# Mutating a nanobody against a Rhizomicrobium UPF0311 protein

The starting design is a nanobody that meets its target, the Rhizomicrobium UPF0311 protein FHS83_000717, with its three binding loops (CDRs) and part of its framework. All structures and binding effects here are computed and would need testing by experiment. Numbering is sequential along each chain.

Target: MTTPITSRRAVFAAMTGAAAMASIPARAEDGAPGLVFALAATVKIGPSQMPGPTPFGTRNRIPILGGTFEGPNIKGTVLPGGADWQLIRPDGAVTLDADYMIQADDGALIHVHNRAILTGTPGKSDFYLRCTPVFEAPIGKHDWLNKAVFAGAVDVLGPEGVRVRVYKIA

Starting design: EVQLVESGGGQVETGGSLRLSCQASGSTQSRPIMAWFRQRPGKEREFVATISGKDSTATYGSSVKGRFTISRDNAKSTVYLQMNSLKPEDTAVYYCYANQRFRISWGQGTQVTVSS

The two are predicted to dock like this:
Amino acid sequence: MTTPITSRRAVFAAMTGAAAMASIPARAEDGAPGLVFALAATVKIGPSQMPGPTPFGTRNRIPILGGTFEGPNIKGTVLPGGADWQLIRPDGAVTLDADYMIQADDGALIHVHNRAILTGTPGKSDFYLRCTPVFEAPIGKHDWLNKAVFAGAVDVLGPEGVRVRVYKIA
Amino acid sequence: EVQLVESGGGQVETGGSLRLSCQASGSTQSRPIMAWFRQRPGKEREFVATISGKDSTATYGSSVKGRFTISRDNAKSTVYLQMNSLKPEDTAVYYCYANQRFRISWGQGTQVTVSS
């Protein structure tokens, strides 16, 4: 739009008393991108495999055993064989580093590399578990996964599973 | 969710010893990774020691290695921090920490004060 504000000094002056510039503050918030739901995965996990303390921190590998995923434009299964390579950092935060494959219902194989940060105390306002999944999809129907940045959240479903909710940054 | 309660803090002279305990409670199918952190006056919380859930392998922060020992009693769901040769710079609130996969738990903390 043309800004009616700037080029018309007389109009601008006439509008100033009427709260006419009322709240261009709404435009000041336009800097934050929106989020558009892309998919959610229910991921089955296995028992921790803990090498324990290493020079990088305390390592905890969590096997990925399978699952399903679904979104408005894609659905399918989570393939077994990957894992979440968690690291307890020296400051107590945990990095999550999941690397696995999913398969769309048309047979396409898609690589998922999902990094996350877990910090804060469960049940407190400082609790934080958010992720940045990256996809590598074959060229074709699912190529939109290669052309966007995604953010998400990880929800604990119980001892055997988590849900990963994934949103495109619009 | 694992709930953690620390005990054993107090005041001790330089060169003295204290033993901290952390009782873990709550339902768990596997032993969590356990650790101690501390927050010295005016400083950020820092790592002290960790003990793995499987074979009790321990790692220590450089400032406490050789003086502190982490151990656990799985039957009692308790983790200990034996602190020897204490120095005034060890004065801090000591926090128990548990990681059970996707859940972090912190204890309320116990004060250790080392007087000169």

The binder's CDR3 lies across the target's strands, setting F102 among nonpolar side chains. In CDR1, I33 touches target M50, T58, N60 and I88, while CDR2 meets target P53. Framework residues F37 and F47 rest against the target's P90–G92 loop.

## Trial 1: R to L at position 101

In CDR3, R101 touches target I45 and I62 and hydrogen-bonds with G46, P159 and Q86. Predicted engagement of the target wanes with leucine, so the starting design remains the parent, the best design so far. The variant has no reliable pose, though lost hydrogen bonds may contribute.

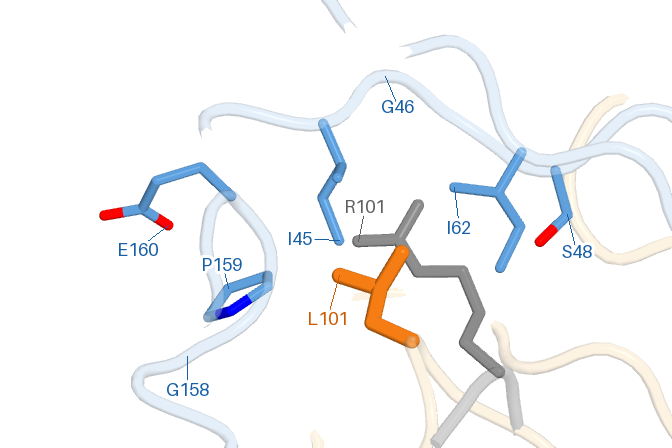
R (gray) to L (orange) at position 101, with target residues including I45, G46, I62 and P159 in blue. Throughout, dashed lines are the polar contacts of just the one model drawn; the text follows the consensus of the predictions, so the two can differ.

## Trial 2: N to F at position 99

N99, also in CDR3, touches target I88. The predicted effect on affinity is strongly beneficial, and the variant becomes the parent. F99 reaches target Q86, I88 and V94, while binder R101 gains a hydrogen bond to target S48. The ring probably covers nonpolar surface that the small amide leaves exposed.

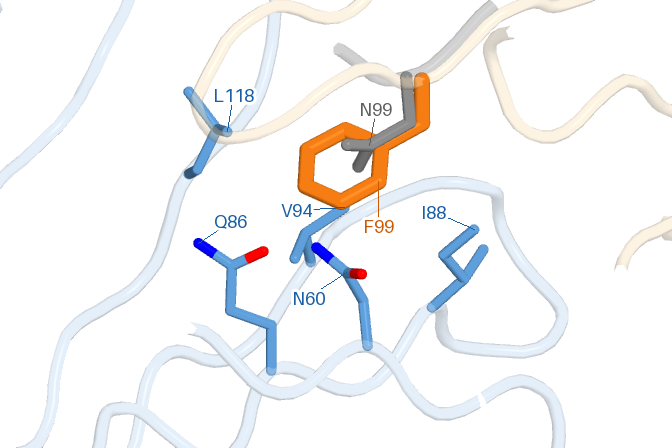
N to F at position 99, with target Q86, I88 and V94.

## Trial 3: P to L at position 32, S to L at 52, R to P at 101, R to S at 103

P32 has no stable contact, S52 grazes target T58, R101 holds its hydrogen bonds, and R103 touches target P122. These mutations are predicted to make a better binder, and all carry forward.

L52 meets target G52 and P53, P101 retains only I62, S103 keeps P122, and L32 still lacks a stable partner. Binder I104 gains hydrogen bonds to target G120 and T121. No mutation can be credited alone, but arginine at 101 is dispensable in this combination.

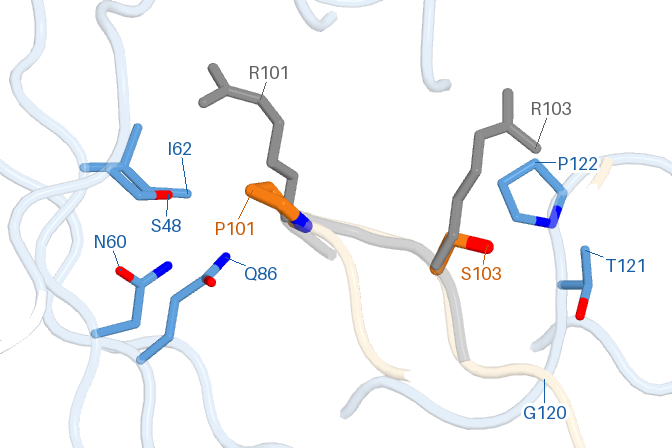
R to P at position 101 and R to S at 103, with target I62, Q86 and P122.

## Trial 4: R to I at position 31, F to Y at 102

R31 has no lasting contact, while F102 sits among target I45, I62, L96, V156 and V162. Modelled engagement intensifies, giving a new parent. Y102 keeps most of these neighbors, reaches target V154 and hydrogen-bonds to D84. Since I31 finds no steady partner, the hydroxyl is the likelier cause, although this trial does not isolate it.

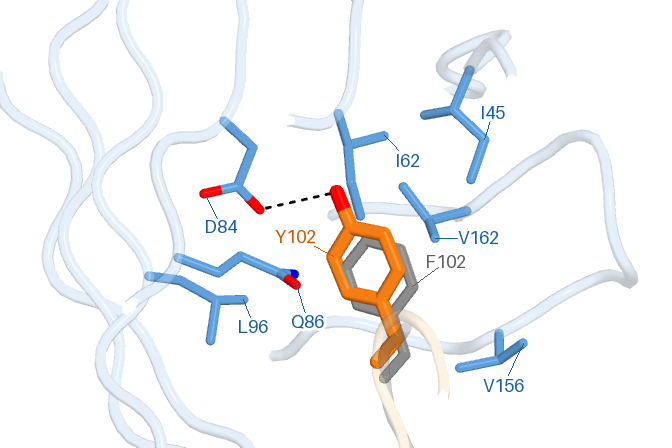
F to Y at position 102, with target I62, D84 and L96.

## Trial 5: Y to R at position 97, S to A at 103

Y97 lies against target I88 and G92, hydrogen-bonding to the latter's backbone, and S103 brushes L118 and P122. The expected effect on affinity is strongly detrimental, so the parent stays. A103 touches target P122, but R97 hardly reaches G92. Losing the ring's packing is a plausible cause.

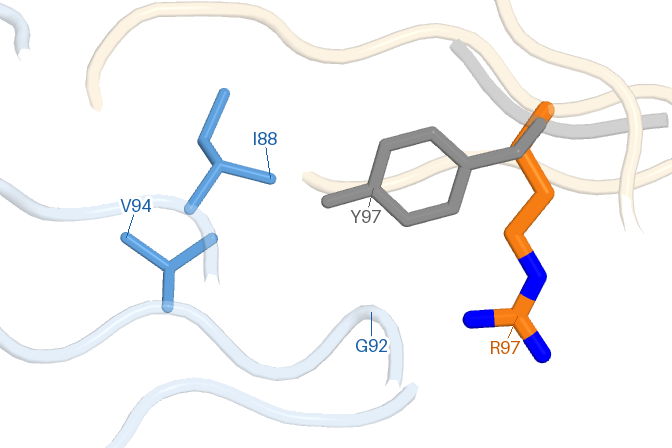
Y to R at position 97, with target I88, G92 and V94.

## Trial 6: Y to F at position 97, S to Y at 105

Y97 has the same contacts with target I88 and G92, and S105, late in CDR3, skims T121. The pair is predicted to improve on the parent and is kept. F97 preserves the packing without the hydrogen bond, while Y105 lies against target T121 and P122. That added surface may explain the gain, though the two effects are not separated.

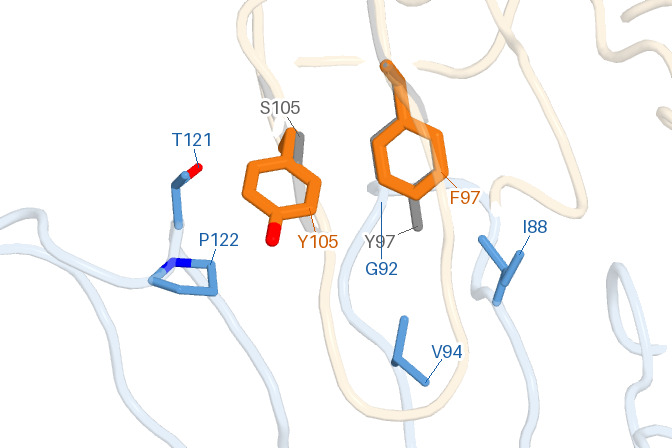
Y to F at position 97 and S to Y at 105, with target I88, G92, T121 and P122.

## Trial 7: T to L at position 59, Y to D at 102

In CDR2, T59 touches target P53, while Y102 fills the nonpolar pocket beside target D84. Computed engagement wanes sharply, and the parent stands. No dependable pose emerges, but aspartate would probably underfill the pocket and repel D84.

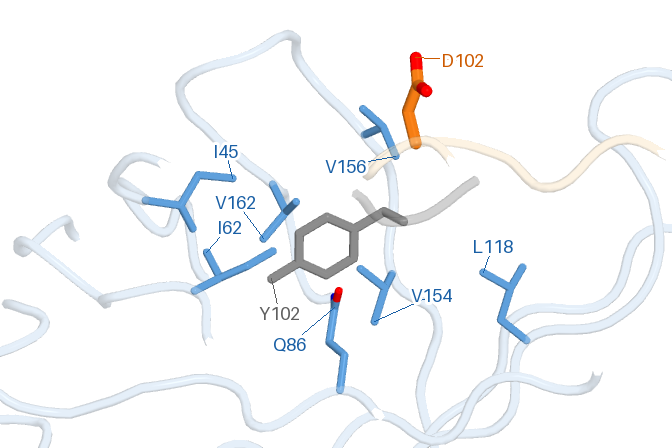
Y to D at position 102, laid onto the parent's pose, with target I45, I62 and V156.

## Trial 8: Y to F at position 102, I to V at 104

Y102 hydrogen-bonds to target D84, and I104 rests on L118 and T119. The predicted effect on affinity is detrimental, so neither mutation is kept. F102 retains the nonpolar contacts but loses the bond, and the shorter V104 only grazes the target. Either loss could matter.

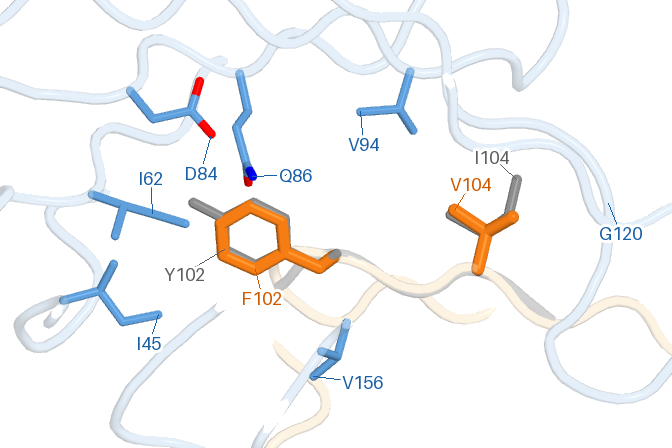
Y to F at position 102 and I to V at 104, with target D84, V94 and G120.

## Trial 9: Y to S at position 102, I to Q at 104

Y102 occupies the pocket, with I104 nearby on target L118 and T119. The variant is predicted to be a much poorer binder and is dropped. Its placement is uncertain, but these polar replacements presumably sacrifice hydrophobic packing.

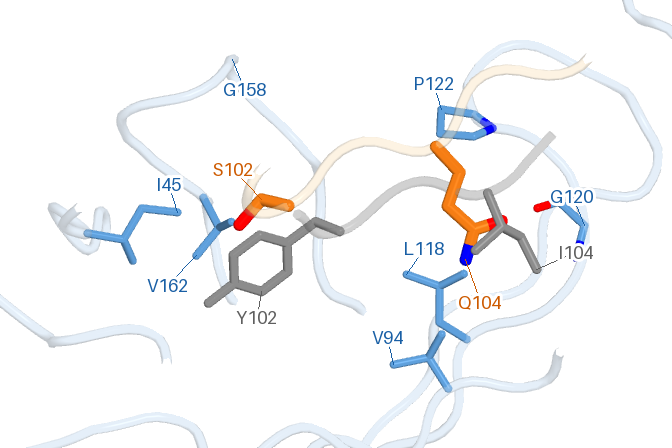
Y to S at position 102 and I to Q at 104, with target I45, L118 and V162.

## Trial 10: F to I at position 97

F97 covers target I88 and G92. Predicted engagement weakens with isoleucine, so phenylalanine stays. I97 makes no stable contact, suggesting that hydrophobicity is not enough here without the ring's reach and flat face.

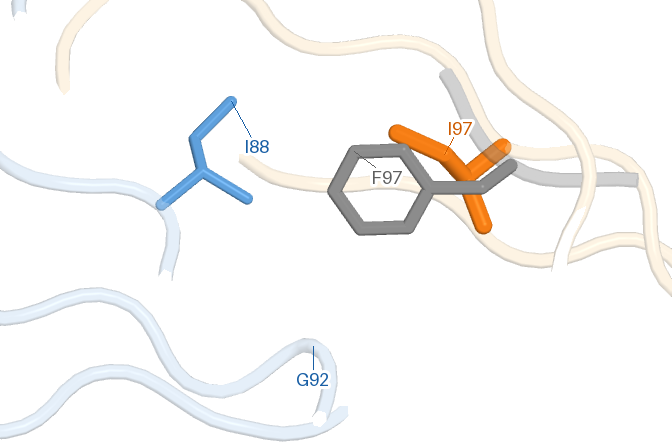
F to I at position 97, with target I88 and G92.

## Trial 11: Y to E at position 102

Y102 combines nonpolar packing with its bond to target D84. The computed effect on affinity is detrimental, and tyrosine remains. E102 hydrogen-bonds to target Q86 and still touches V156 and V162, but brings a negative charge close to D84. Repulsion and reduced packing probably outweigh the new bond.

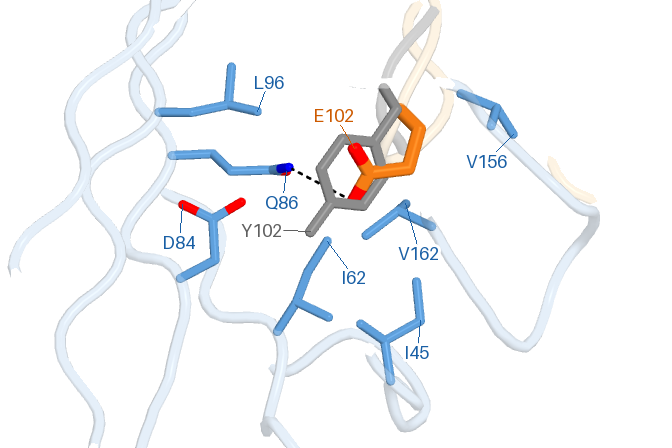
Y to E at position 102, with target D84, Q86, V156 and V162.

## Trial 12: T to R at position 50, F to R at 99, Y to L at 102, S to N at 103

T50 and S103 touch the target only lightly. F99 contacts target M50, N60, I88 and V94, and Y102 fills the pocket. Binding is predicted to be far poorer, so the parent is retained. Without a trustworthy pose the cause is unclear, though removing both aromatic rings is a likely contributor.

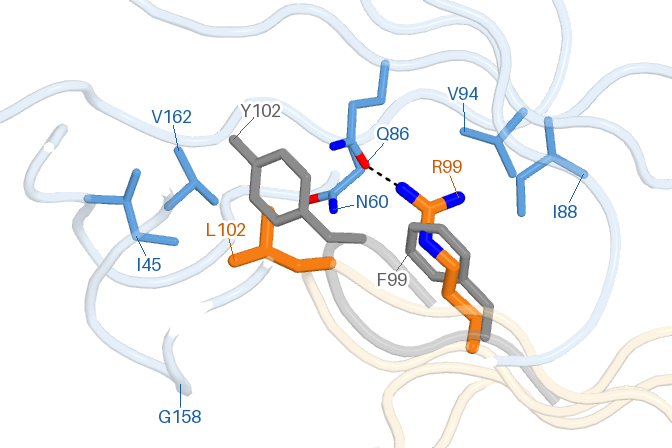
Y to L at position 102 and F to R at 99, with target I45, N60, I88 and V94.

## Trial 13: F to H at position 97, Y to I at 102

F97 rests on target I88 and G92, and Y102 spans the pocket to D84. Modelled engagement falls steeply, and both mutations are discarded. H97 merely brushes target G92, while I102 keeps only L96. Both replacements seem too small to preserve the packing, and histidine is also more polar.

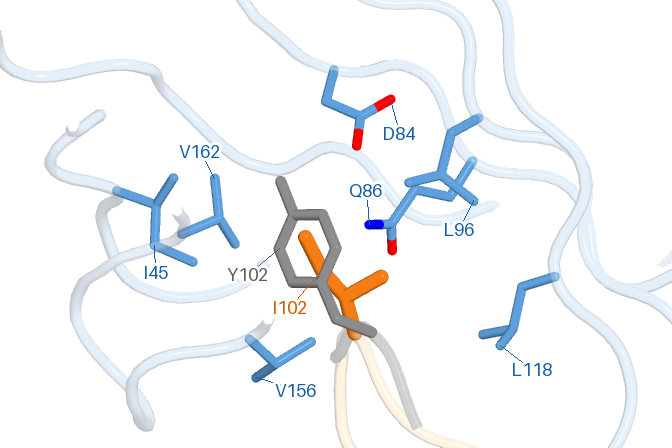
Y to I at position 102, with target I45, D84 and L96.

## Trial 14: F to Y at position 99, Y to Q at 105

F99 touches target M50, N60, I88 and V94, while Y105 covers T121 and P122. Essentially no effect on affinity is expected, and the parent stays. Y99 adds hydrogen bonds to target N60 and Q86 but leaves M50, and Q105 loses P122. Gains and losses may cancel, or each may be small.

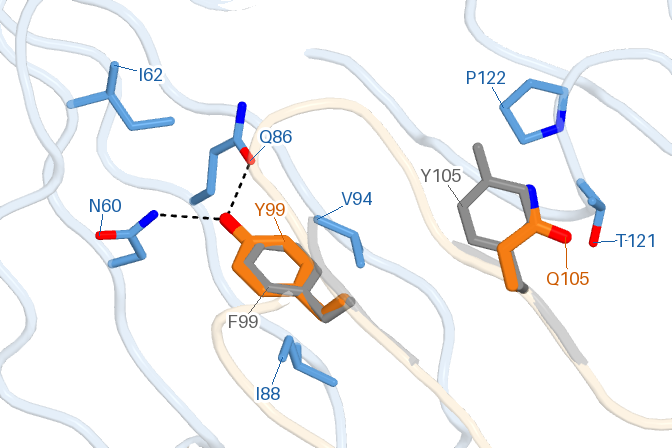
F to Y at position 99 and Y to Q at 105, with target N60, Q86, T121 and P122.

## Trial 15: L to V at position 52, Y to S at 105

L52 now only skims target M50, G52 and P53, while Y105 lies on T121 and P122. The pair is predicted to make a poorer binder and is not kept. V52 just grazes target M50, and S105 just grazes T121. This fits a useful role for the ring at 105, although position 52 may share responsibility.

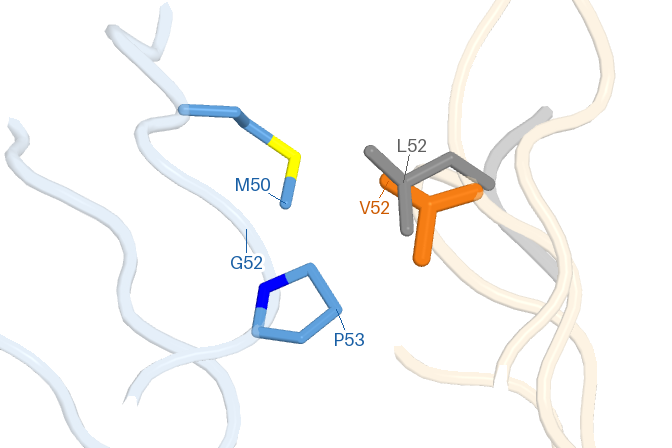
L to V at position 52, with target M50, G52 and P53.

## Trial 16: I to Y at position 104

I104 contacts target L118 and T119. Predicted engagement drops sharply with tyrosine, so isoleucine stays.

Y104 adds contacts with target V94 and G120 and hydrogen-bonds to the L118 and G120 backbones. Elsewhere in the binder, however, F97 loses target G92, F99 loses M50, and W106 loses its backbone hydrogen bond to T121. The bulky ring appears to gain its contacts by displacing its neighbors.

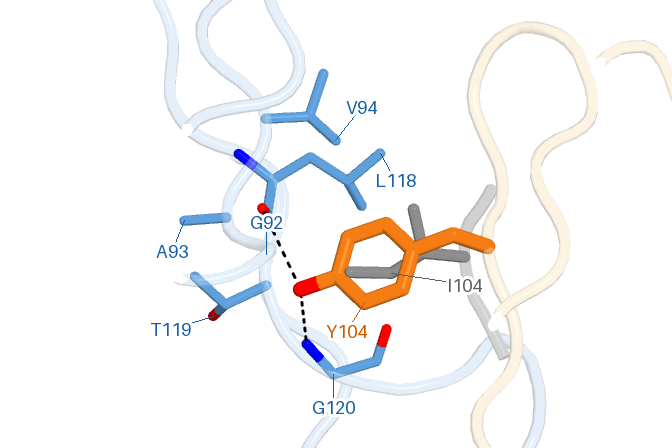
I to Y at position 104, with target V94, L118, T119 and G120.

## The resulting design and what the target favors

The best design comes from trial 6 and is predicted to bind far better than the start, with a confidently modelled interface. It carries I31, L32, L52, F97, F99, P101, Y102, S103 and Y105.

Final design: EVQLVESGGGQVETGGSLRLSCQASGSTQSILIMAWFRQRPGKEREFVATILGKDSTATYGSSVKGRFTISRDNAKSTVYLQMNSLKPEDTAVYYCFAFQPYSIYWGQGTQVTVSS

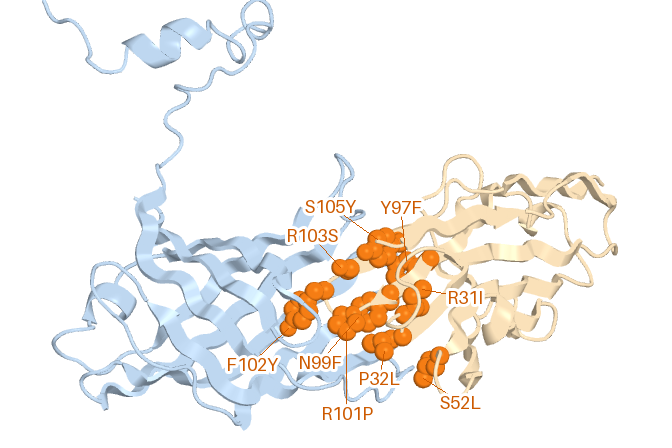
The final complex, with the target pale blue, the binder pale orange and the mutated side chains as orange spheres.

The predictions favor an aromatic CDR3, supported by framework F37 and F47 on the target's P90–G92 loop. The clearest gain is a ring at binder position 99, over target I88 and V94. Position 102 does best with tyrosine, which fills the nonpolar pocket and bonds to target D84. Position 97 suits phenylalanine or tyrosine, 104 suits the intermediate size of isoleucine, and tyrosine at 105 probably helps against target T121 and P122. The substitutions at 31, 32, 52, 101 and 103 arrive only in groups, so their individual value is unresolved.

The predictions disfavor negative charge at 102, tyrosine's bulk at 104, and variants that exchange the rings at 97, 99 or 102 for smaller or charged side chains.